Scientist: The target is a DUF3284 domain-containing protein from Bacillota, with this sequence: MLLEDGKMVEVSETLNVSASDFFDAIIESVVYDACQATGKNIRKSHLKKGFSYSKKIKNSFGKKENSRVVIQEFEAPSIYKVKFEGSTGYDIMTYKIESLEDEKITVRYSEDFISEFTVEGKSSKMMEKLNNKRAQRRAKKLLKNIEAYIQNKQNTEDIQEEVEQ

The starting minibinder is: PSIEELYELFYPFFSRPLPGIEVDLEPVEEEDGLALLLIITVAPDDEDNKEYVEELYEMIKEQGFKAEMEEYPGEKIRYIIHIRK

The two are predicted to dock like this:
Amino acid sequence: MLLEDGKMVEVSETLNVSASDFFDAIIESVVYDACQATGKNIRKSHLKKGFSYSKKIKNSFGKKENSRVVIQEFEAPSIYKVKFEGSTGYDIMTYKIESLEDEKITVRYSEDFISEFTVEGKSSKMMEKLNNKRAQRRAKKLLKNIEAYIQNKQNTEDIQEEVEQ
Amino acid sequence: PSIEELYELFYPFFSRPLPGIEVDLEPVEEEDGLALLLIITVAPDDEDNKEYVEELYEMIKEQGFKAEMEEYPGEKIRYIIHIRK
């Protein structure tokens, strides 16, 4: 049975940060996740296309299942693409970052789910629609939270410099 | 649509990870026939998942089921959706 393309979740946001700062924030998160999942000393310099690690992910009933994380594209500061392989399919998350100005970017974030099995029916399509709507809201919030994190870090650094003078 | 069909829809769907959501799904025999308890637990500050629960509740009613939802506050919010034909 050929894999069927999953539902796409796509969000585009304009953010008031630099592309480099946004990409670095993603990479900090990936390093943290990889270290937590493996117990190893993973550094930013280890991340590149093809880098992979395993982690356990709970399903909604609370059952832990193995997942393999594989970086598919890694082009700082513009593209980060990662695959999460599960037992019945995989998810692909993609960040595409374009600079509009020095501290202004457009980020396109997407998620694609590809299943080994096809589920048909009107009720299944309604559940997928609800899930995609939820995922879209969470993705928009994620992008804005990354923006806020970067801006807060810069404000803290500015305050520290003023106090030291 | 029947309660059995709703169970068969929900079970494989919630067998996947949905970040921030924990689920229990319990068929219950009642005087009026089979019912379904859908129990969803979310963090109290997770507005997106709280909205999702409300949307799911409305979708269940739109499918023609009689459904009632109760909210139990705590360290995490527990929603209990009681679904009948």
């Amino acid at each position: 049975m050929l894999l069927e393309d999953g539902k796409m979740v796509e969000v585009s946001e304009t953010l008031n940060v630099s592309a480099s700062d946004f990409f670095d924030a993603i990479i900090e998160s990936v390093v943290y996740d990889a270290c937590q999942a493996t117990g190893k000393n993973i550094r930013k310099s280890h991340l590149k296309k093809g880098f992979s690690y395993s982690k356990k992910i709970k399903n909604s009933f609370g059952k832990k299942e193995n997942s393999r994380v594989v970086i598919q594209e890694f082009e700082a500061p513009s593209i980060y693409k990662v695959k999460f392989e599960g037992s019945t399919g995989y998810d692909i998350m993609t960040y595409k970052i374009e600079s509009l100005e020095d501290e202004k970017i457009t980020v396109r974030y997407s998620e694609d789910f590809i299943s080994e099995f096809t589920v048909e029916g009107k009720s299944s399509k309604m559940m997928e629609k609800l899930n995609n709507k939820r995922a879209q809201r969470r993705a928009k919030k994620l992008l804005k939270n990354i923006e806020a994190y970067i801006q807060n870090k810069q404000n803290t650094e500015d305050i520290q410099e003023e106090v030291e003078q | 649509p029947s309660i059995e069909e709703l169970y068969e829809l929900f079970y494989p769907f919630f067998s996947r990870p949905l970040p921030g959501i924990e689920v229990d799904l319990e068929p219950v025999e009642e005087e009026d026939g089979l019912a379904l308890l859908l129990i969803i637990t979310v963090a109290p500050d997770d507005e997106d998942n709280k909205e999702y629960v409300e949307e799911l509740y409305e979708m269940i009613k739109e499918q023609g089921f009689k459904a009632e939802m109760e909210e139990y506050p705590g360290e995490k919010i527990r929603y209990i959706i009681h679904i009948r034909k």

Colleague: All the structures and changes in binding here are predictions, not measurements.

Scientist: Is binding better after D24E+E51L, or not?

Colleague: Better, yes, by prediction. On the binder's second helix, Leu51 still rests against target Arg137 but gives up the salt bridge Glu51 makes. Position 24, on its first strand, has no lasting target contact either way, while binder Leu18 gains packing against target Arg134. Neither edit can be credited alone. Both carry forward, and this candidate becomes the reference, the design we build on and compare against.

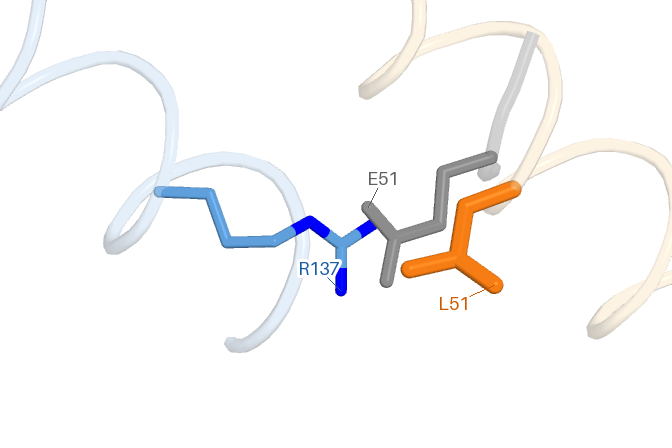
E51L beside target Arg137, with the old side chain gray, the new one orange and the target blue. Here and below, any dashes link polar atoms that lie close in one sampled model; only those that persist from model to model count as bonds in the text.

Scientist: Any binding benefit from P17N+M59F?

Colleague: No predicted benefit, and no harm. In the binder's loop, Pro17 touches target Ile57 and Asn59, whereas Asn17 keeps only Ile57. On the second helix, Phe59 adds target Leu130 to methionine's contacts with Met126 and Met127. A loss and a gain may be cancelling out. The reference stays.

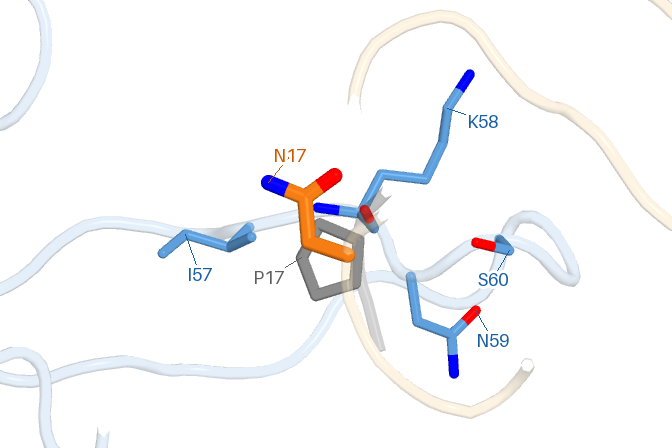
P17N with target Ile57, Lys58, Asn59 and Ser60.

Scientist: Suppose P17R were present. Would this become a poorer binder?

Colleague: Yes, it is predicted to be poorer, so proline stays. Arginine also keeps target Ile57 and loses Asn59, and binder Leu18 comes away from target Arg134. Proline restricts the backbone, so it may hold this loop in a useful shape that flexible arginine cannot maintain.

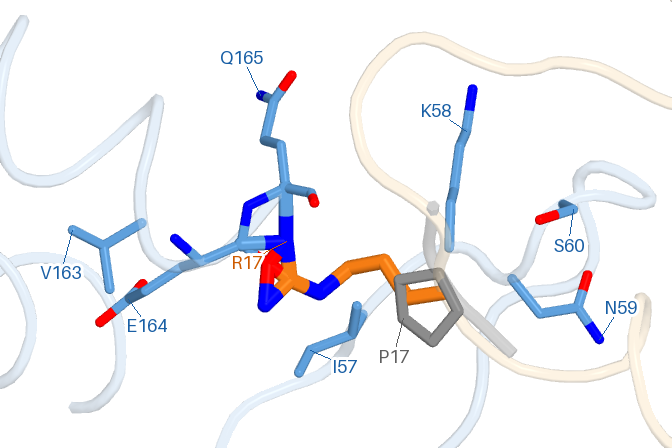
P17R with the target's Ile57 to Ser60 and Val163 to Gln165.

Scientist: Does L9Y+E62Y help or hurt?

Colleague: It hurts predicted binding, and both edits are dropped. Leu9, on the binder's first helix, lies against target Ser123, Ser124 and Met127; tyrosine retains just Ser124. On the second helix, Tyr62 settles against target Met126, which glutamate only grazes. Binder Ser15 also loses its backbone hydrogen bond to target Asn59. The first helix's losses may outweigh the added packing.

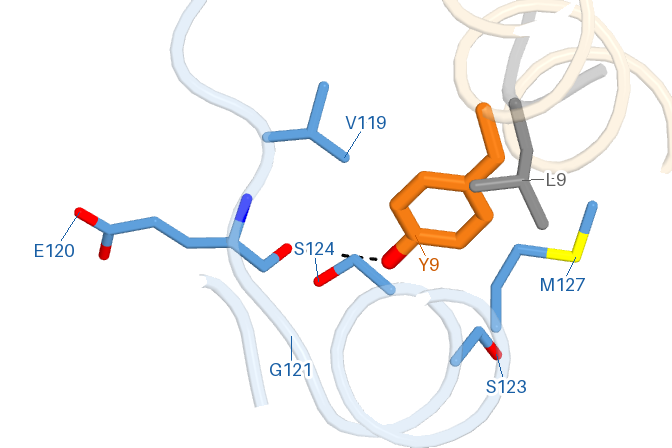
L9Y among target residues including Val119, Ser123, Ser124 and Met127.

Scientist: Is binding better after F13L+N49Y?

Colleague: No, it's predicted to be far worse. On the binder's first helix, Leu13 keeps target Met127 but loses Glu128. On the second, Asn49's hydrogen bond to target Arg134 gives way to a tyrosine that only brushes Arg134 and Arg138. Binder Leu18 and Ile21 lose their packing on that same Arg134. Either the smaller hydrophobic group or the missing amide could be responsible, and neither edit is kept.

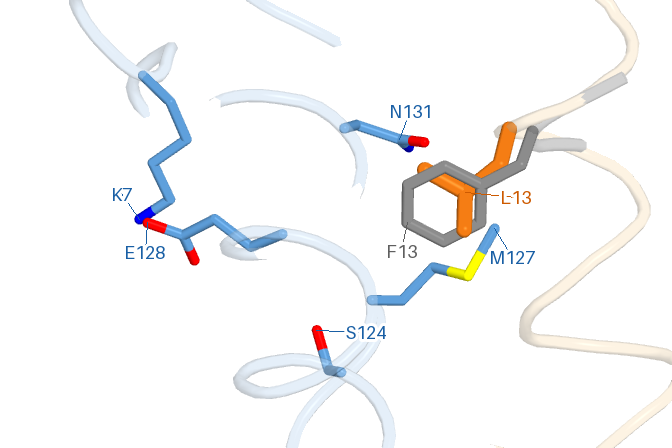
F13L with target residues including Ser124, Met127, Glu128 and Asn131.

Scientist: Any binding benefit from Y52F?

Colleague: Neither benefit nor harm is predicted, so tyrosine remains. Either ring on the binder's second helix covers target Leu130, Asn131 and Arg134, but removing the hydroxyl costs the hydrogen bond to Asn131. That suggests the ring matters more, although a new salt bridge from binder Arg16 to target Glu128 could be compensating.

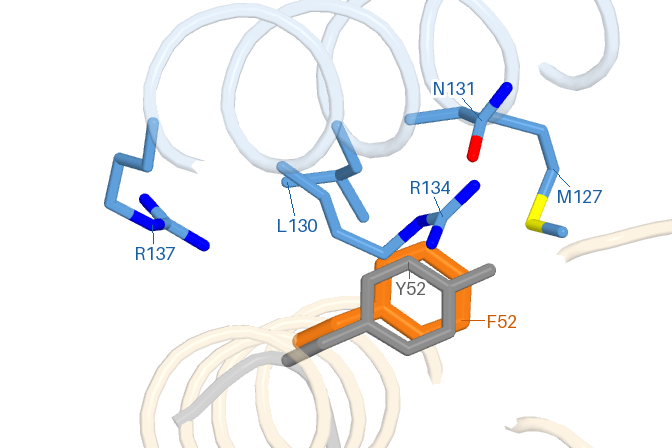
Y52F with target Met127, Leu130, Asn131, Arg134 and Arg137.

Scientist: Suppose the binder carried L18Q. Would it bind more poorly?

Colleague: Yes, the prediction is poorer, and the reference stands. This loop position keeps its backbone hydrogen bond to target Ser60, and glutamine trades packing on target Arg134 for a hydrogen bond to it. Binder Ile21 loses contact with that arginine as well. A polar group must shed water to bind, so the new bond may not repay its cost.

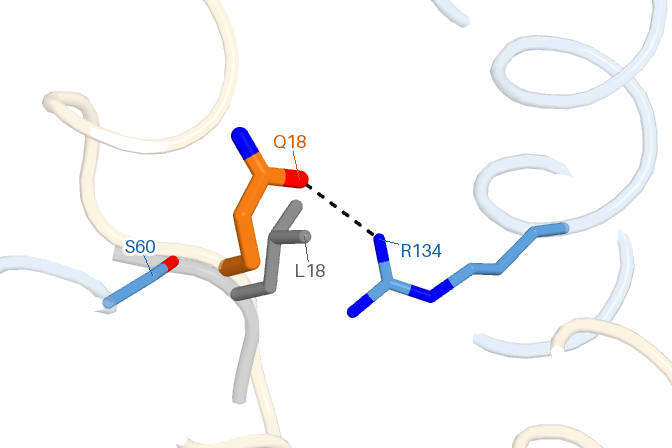
L18Q with target Ser60 and Arg134.

Scientist: Does S15N+L56K help or hurt?

Colleague: It hurts predicted binding badly and is set aside. In the reference, Ser15 on the binder's first helix makes a backbone hydrogen bond to target Asn59, and Leu56 on the second sits against target Met127 and Leu130. This candidate cannot be placed reliably on the target, so its contacts are unknown. Putting a charge against that greasy patch is a plausible cause, but the edits aren't separated.

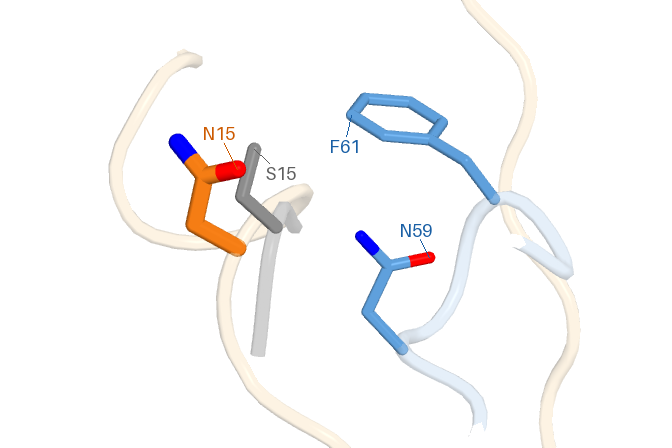
S15N, laid onto the earlier design's pose, with target Asn59 and Phe61.

Scientist: Is binding better after L56F, or not?

Colleague: Not better; essentially unchanged in the prediction. Binder Phe56 keeps target Met127 but loses Leu130. Target Asn131 loses its hydrogen bond with binder Tyr52 and gains packing from binder Phe13. The position seems to tolerate a larger hydrophobic residue without profiting from it, so leucine stays.

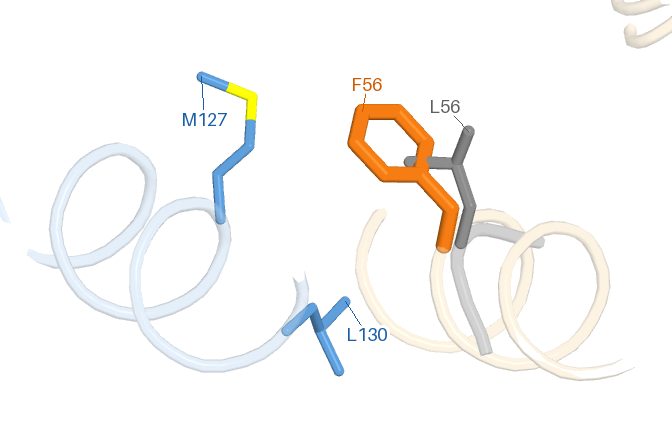
L56F with target Met127 and Leu130.

Scientist: Any binding benefit from I21L?

Colleague: No benefit or harm is expected. Both isomers lean from the binder's loop onto target Arg134, so the branching appears to matter little. Binder Leu18 loses its contact with that arginine here too, which suggests that this loss alone needn't be costly. The reference keeps isoleucine.

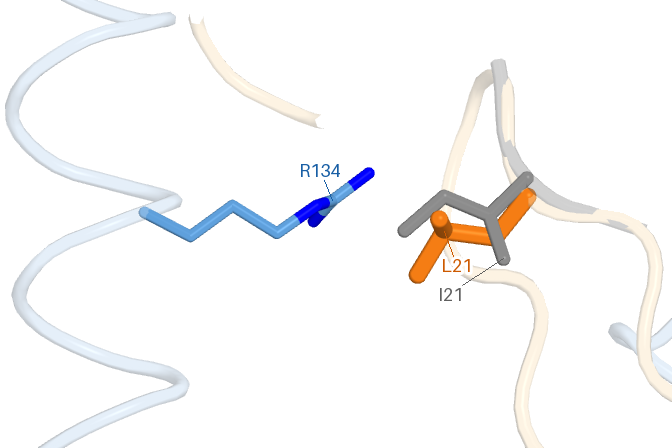
I21L beside target Arg134.

Scientist: Suppose Y11V+P17D were present. Would this be a poorer binder?

Colleague: Yes, a poorer one as modelled, so neither edit carries forward. Tyr11 on the binder's first helix packs against target Phe61, which the short valine scarcely reaches. In the loop, Asp17 holds target Ile57 but loses Asn59, just as asparagine and arginine do. Both edits thin the contact with this stretch of target, and either could explain the decline.

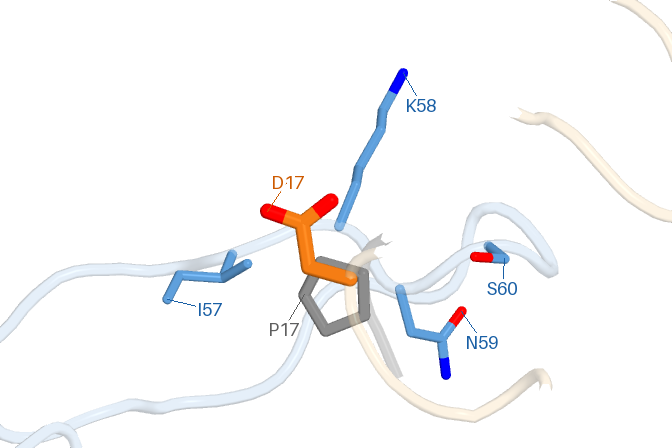
P17D with target Ile57, Lys58, Asn59 and Ser60.

Scientist: Does L18Y+V23H help or hurt?

Colleague: It hurts greatly in the prediction, and the reference is unchanged. Val23, on the binder's first strand, normally hydrogen-bonds backbone to backbone with target Ser60 and nestles against Ser60 and Phe61. Binder Leu18 bridges target Ser60 and Arg134. No trustworthy arrangement of the complex emerges with the edits, so crowding by the two rings is only a guess.

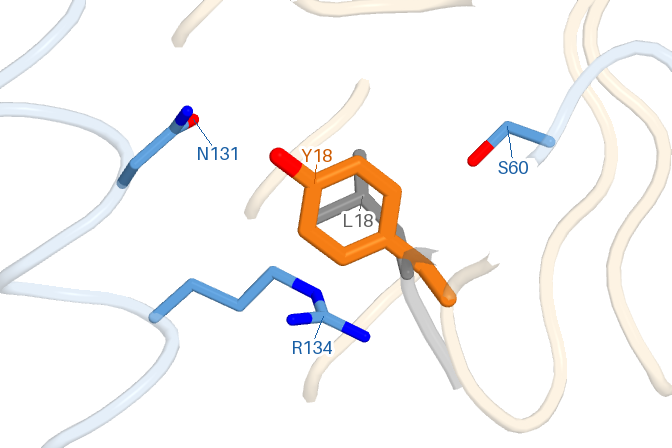
L18Y, laid onto the earlier design's pose, with target Ser60, Asn131 and Arg134.

Scientist: Is binding better after P19E?

Colleague: Better, yes, as computed. Glu19 in the binder's loop preserves the backbone hydrogen bond to target Arg134 and adds a salt bridge to Arg138. Binder Phe13 also shifts from target Glu128 to Asn131. This part of the target helix is rich in positive charge, so the added acid probably explains the gain. This candidate is the new reference.

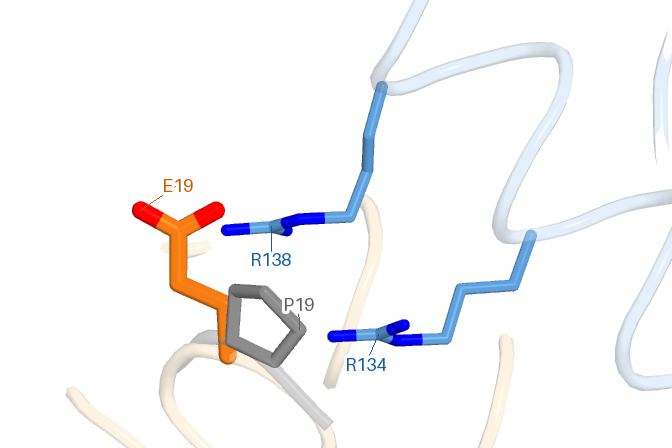
P19E with target Arg134 and Arg138.

Scientist: Any binding benefit from F13Y+E19N?

Colleague: None. It's a predicted liability and isn't kept. Binder Tyr13 retains target Met127 and Asn131 and adds Phe113. Binder Asn19 has backbone hydrogen bonds to target Arg134 and Arg138, but the salt bridge is gone. Losing the charge is a likely cause, given what P19E does, though the tyrosine's hydroxyl may also carry a cost.

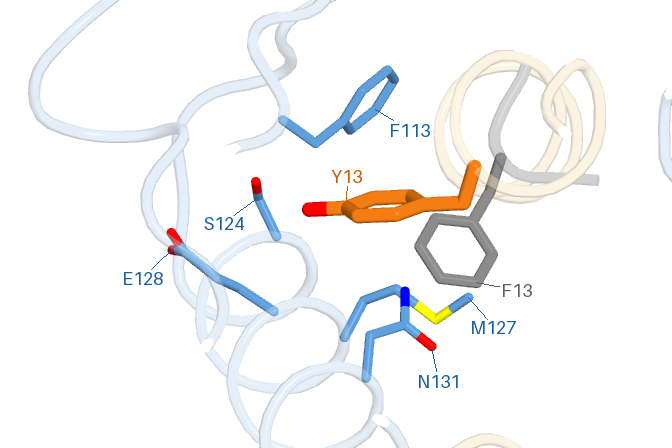
F13Y with target Phe113, Ser124, Met127, Glu128 and Asn131.

Scientist: Suppose P12A+M59F were present. Would the binder become poorer?

Colleague: No, it is predicted to be better. Binder Met59 touches only target Met126 in the reference, while Phe59 spreads over Ser123, Met126, Met127 and Leu130. On the first helix, Ala12 just grazes target Val119, where proline has no lasting contact. The broad ring may cover the hydrophobic patch better, and alanine may suit the helix. M59F brings no net gain alongside P17N, so the credit stays with this pair, and both edits enter the reference.

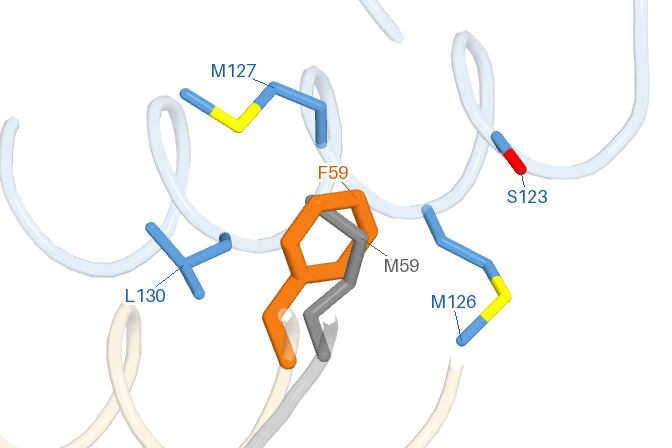
M59F with target Ser123, Met126, Met127 and Leu130.

Scientist: Does E55D help or hurt?

Colleague: Neither, by prediction. On the binder's second helix, the shorter acid still touches target Leu130 and pairs with Lys133, but no longer reaches Arg137. A salt bridge appears between binder Arg16 and target Asp91, so the lost one may be either offset or dispensable. Glu55 stays.

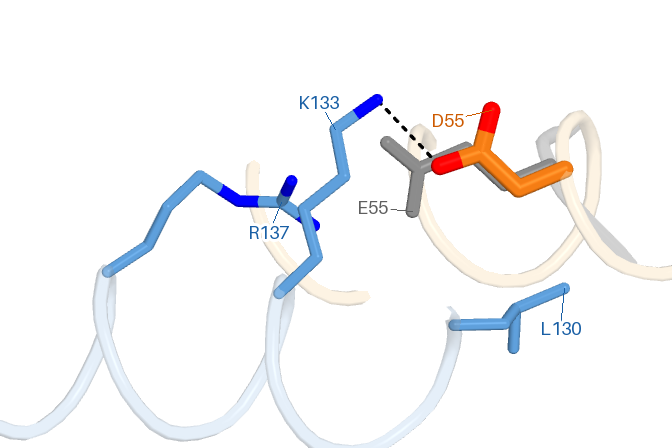
E55D with target Leu130, Lys133 and Arg137.

Scientist: Is binding better after L18W+F59I, or not?

Colleague: Not. It's predicted to be much worse, and both edits are discarded. Binder Trp18 keeps the backbone hydrogen bond to target Ser60 but lies against Asn131 instead of Arg134. Binder Ile59 retains target Met126 and Leu130 while losing Ser123 and Met127. Too much bulk in the loop, too little coverage from the helix, or both could be to blame.

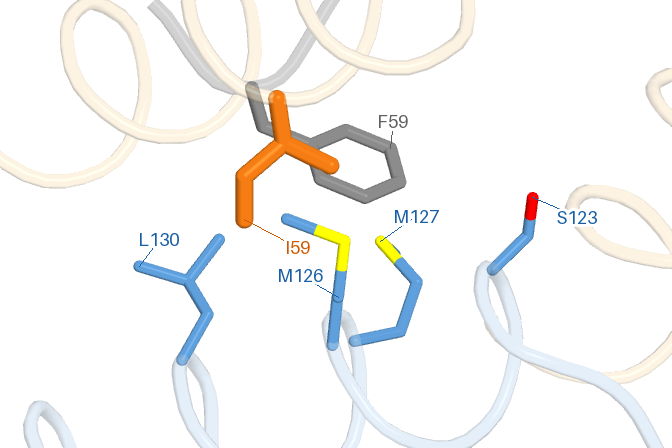
F59I with target Ser123, Met126, Met127 and Leu130.

Scientist: Which design comes out best overall?

Colleague: The one carrying P12A+P19E+D24E+E51L+M59F. It is predicted to bind far better than the start, with a confidently modelled interface. Its sequence is: PSIEELYELFYAFFSRPLEGIEVELEPVEEEDGLALLLIITVAPDDEDNKLYVEELYEFIKEQGFKAEMEEYPGEKIRYIIHIRK

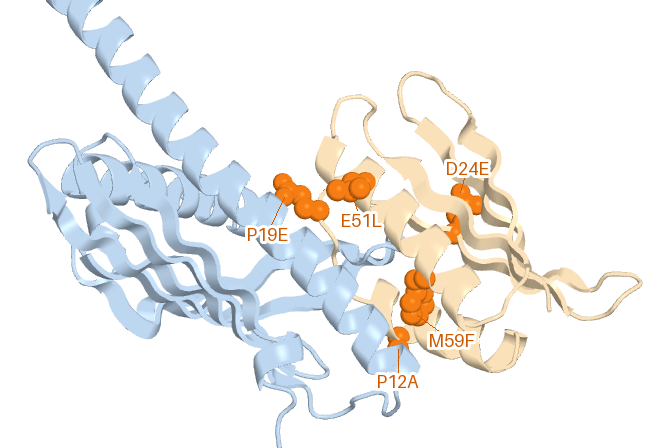
The whole final complex, with the target pale blue, the binder pale orange and the side chains that differ from the start as orange spheres.

Scientist: So what does this target want from a binder?

Colleague: The predictions favor hydrophobic cover for the target helix around Met126, Met127 and Leu130, supplied by binder Leu9, Phe10, Phe13, Tyr52, Leu56 and Phe59. Phenylalanine does about as well at 52 or 56. Further along, target Lys133, Arg137, Arg138 and Lys141 pair with acids at binder positions 19, 46, 48 and 55, with the clearest evidence for Glu19. Not every salt bridge is needed, since leucine serves at 51. Target Arg134 takes aliphatic packing from binder Leu18 and Ile21 and a hydrogen bond from Asn49.

Around target Ser60 and Phe61, the predictions favor keeping the binder's backbone hydrogen bonds from positions 14, 16, 18 and 23, along with aromatic rings at 11 and 14, proline at 17 and compact valine at 23. They argue directly against arginine at 17 and glutamine at 18. Less certainly, because those edits come in pairs, they discourage bulky rings at 9, 18, 23 and 49, smaller side chains at 11, 13 and 59, and a charge at 56.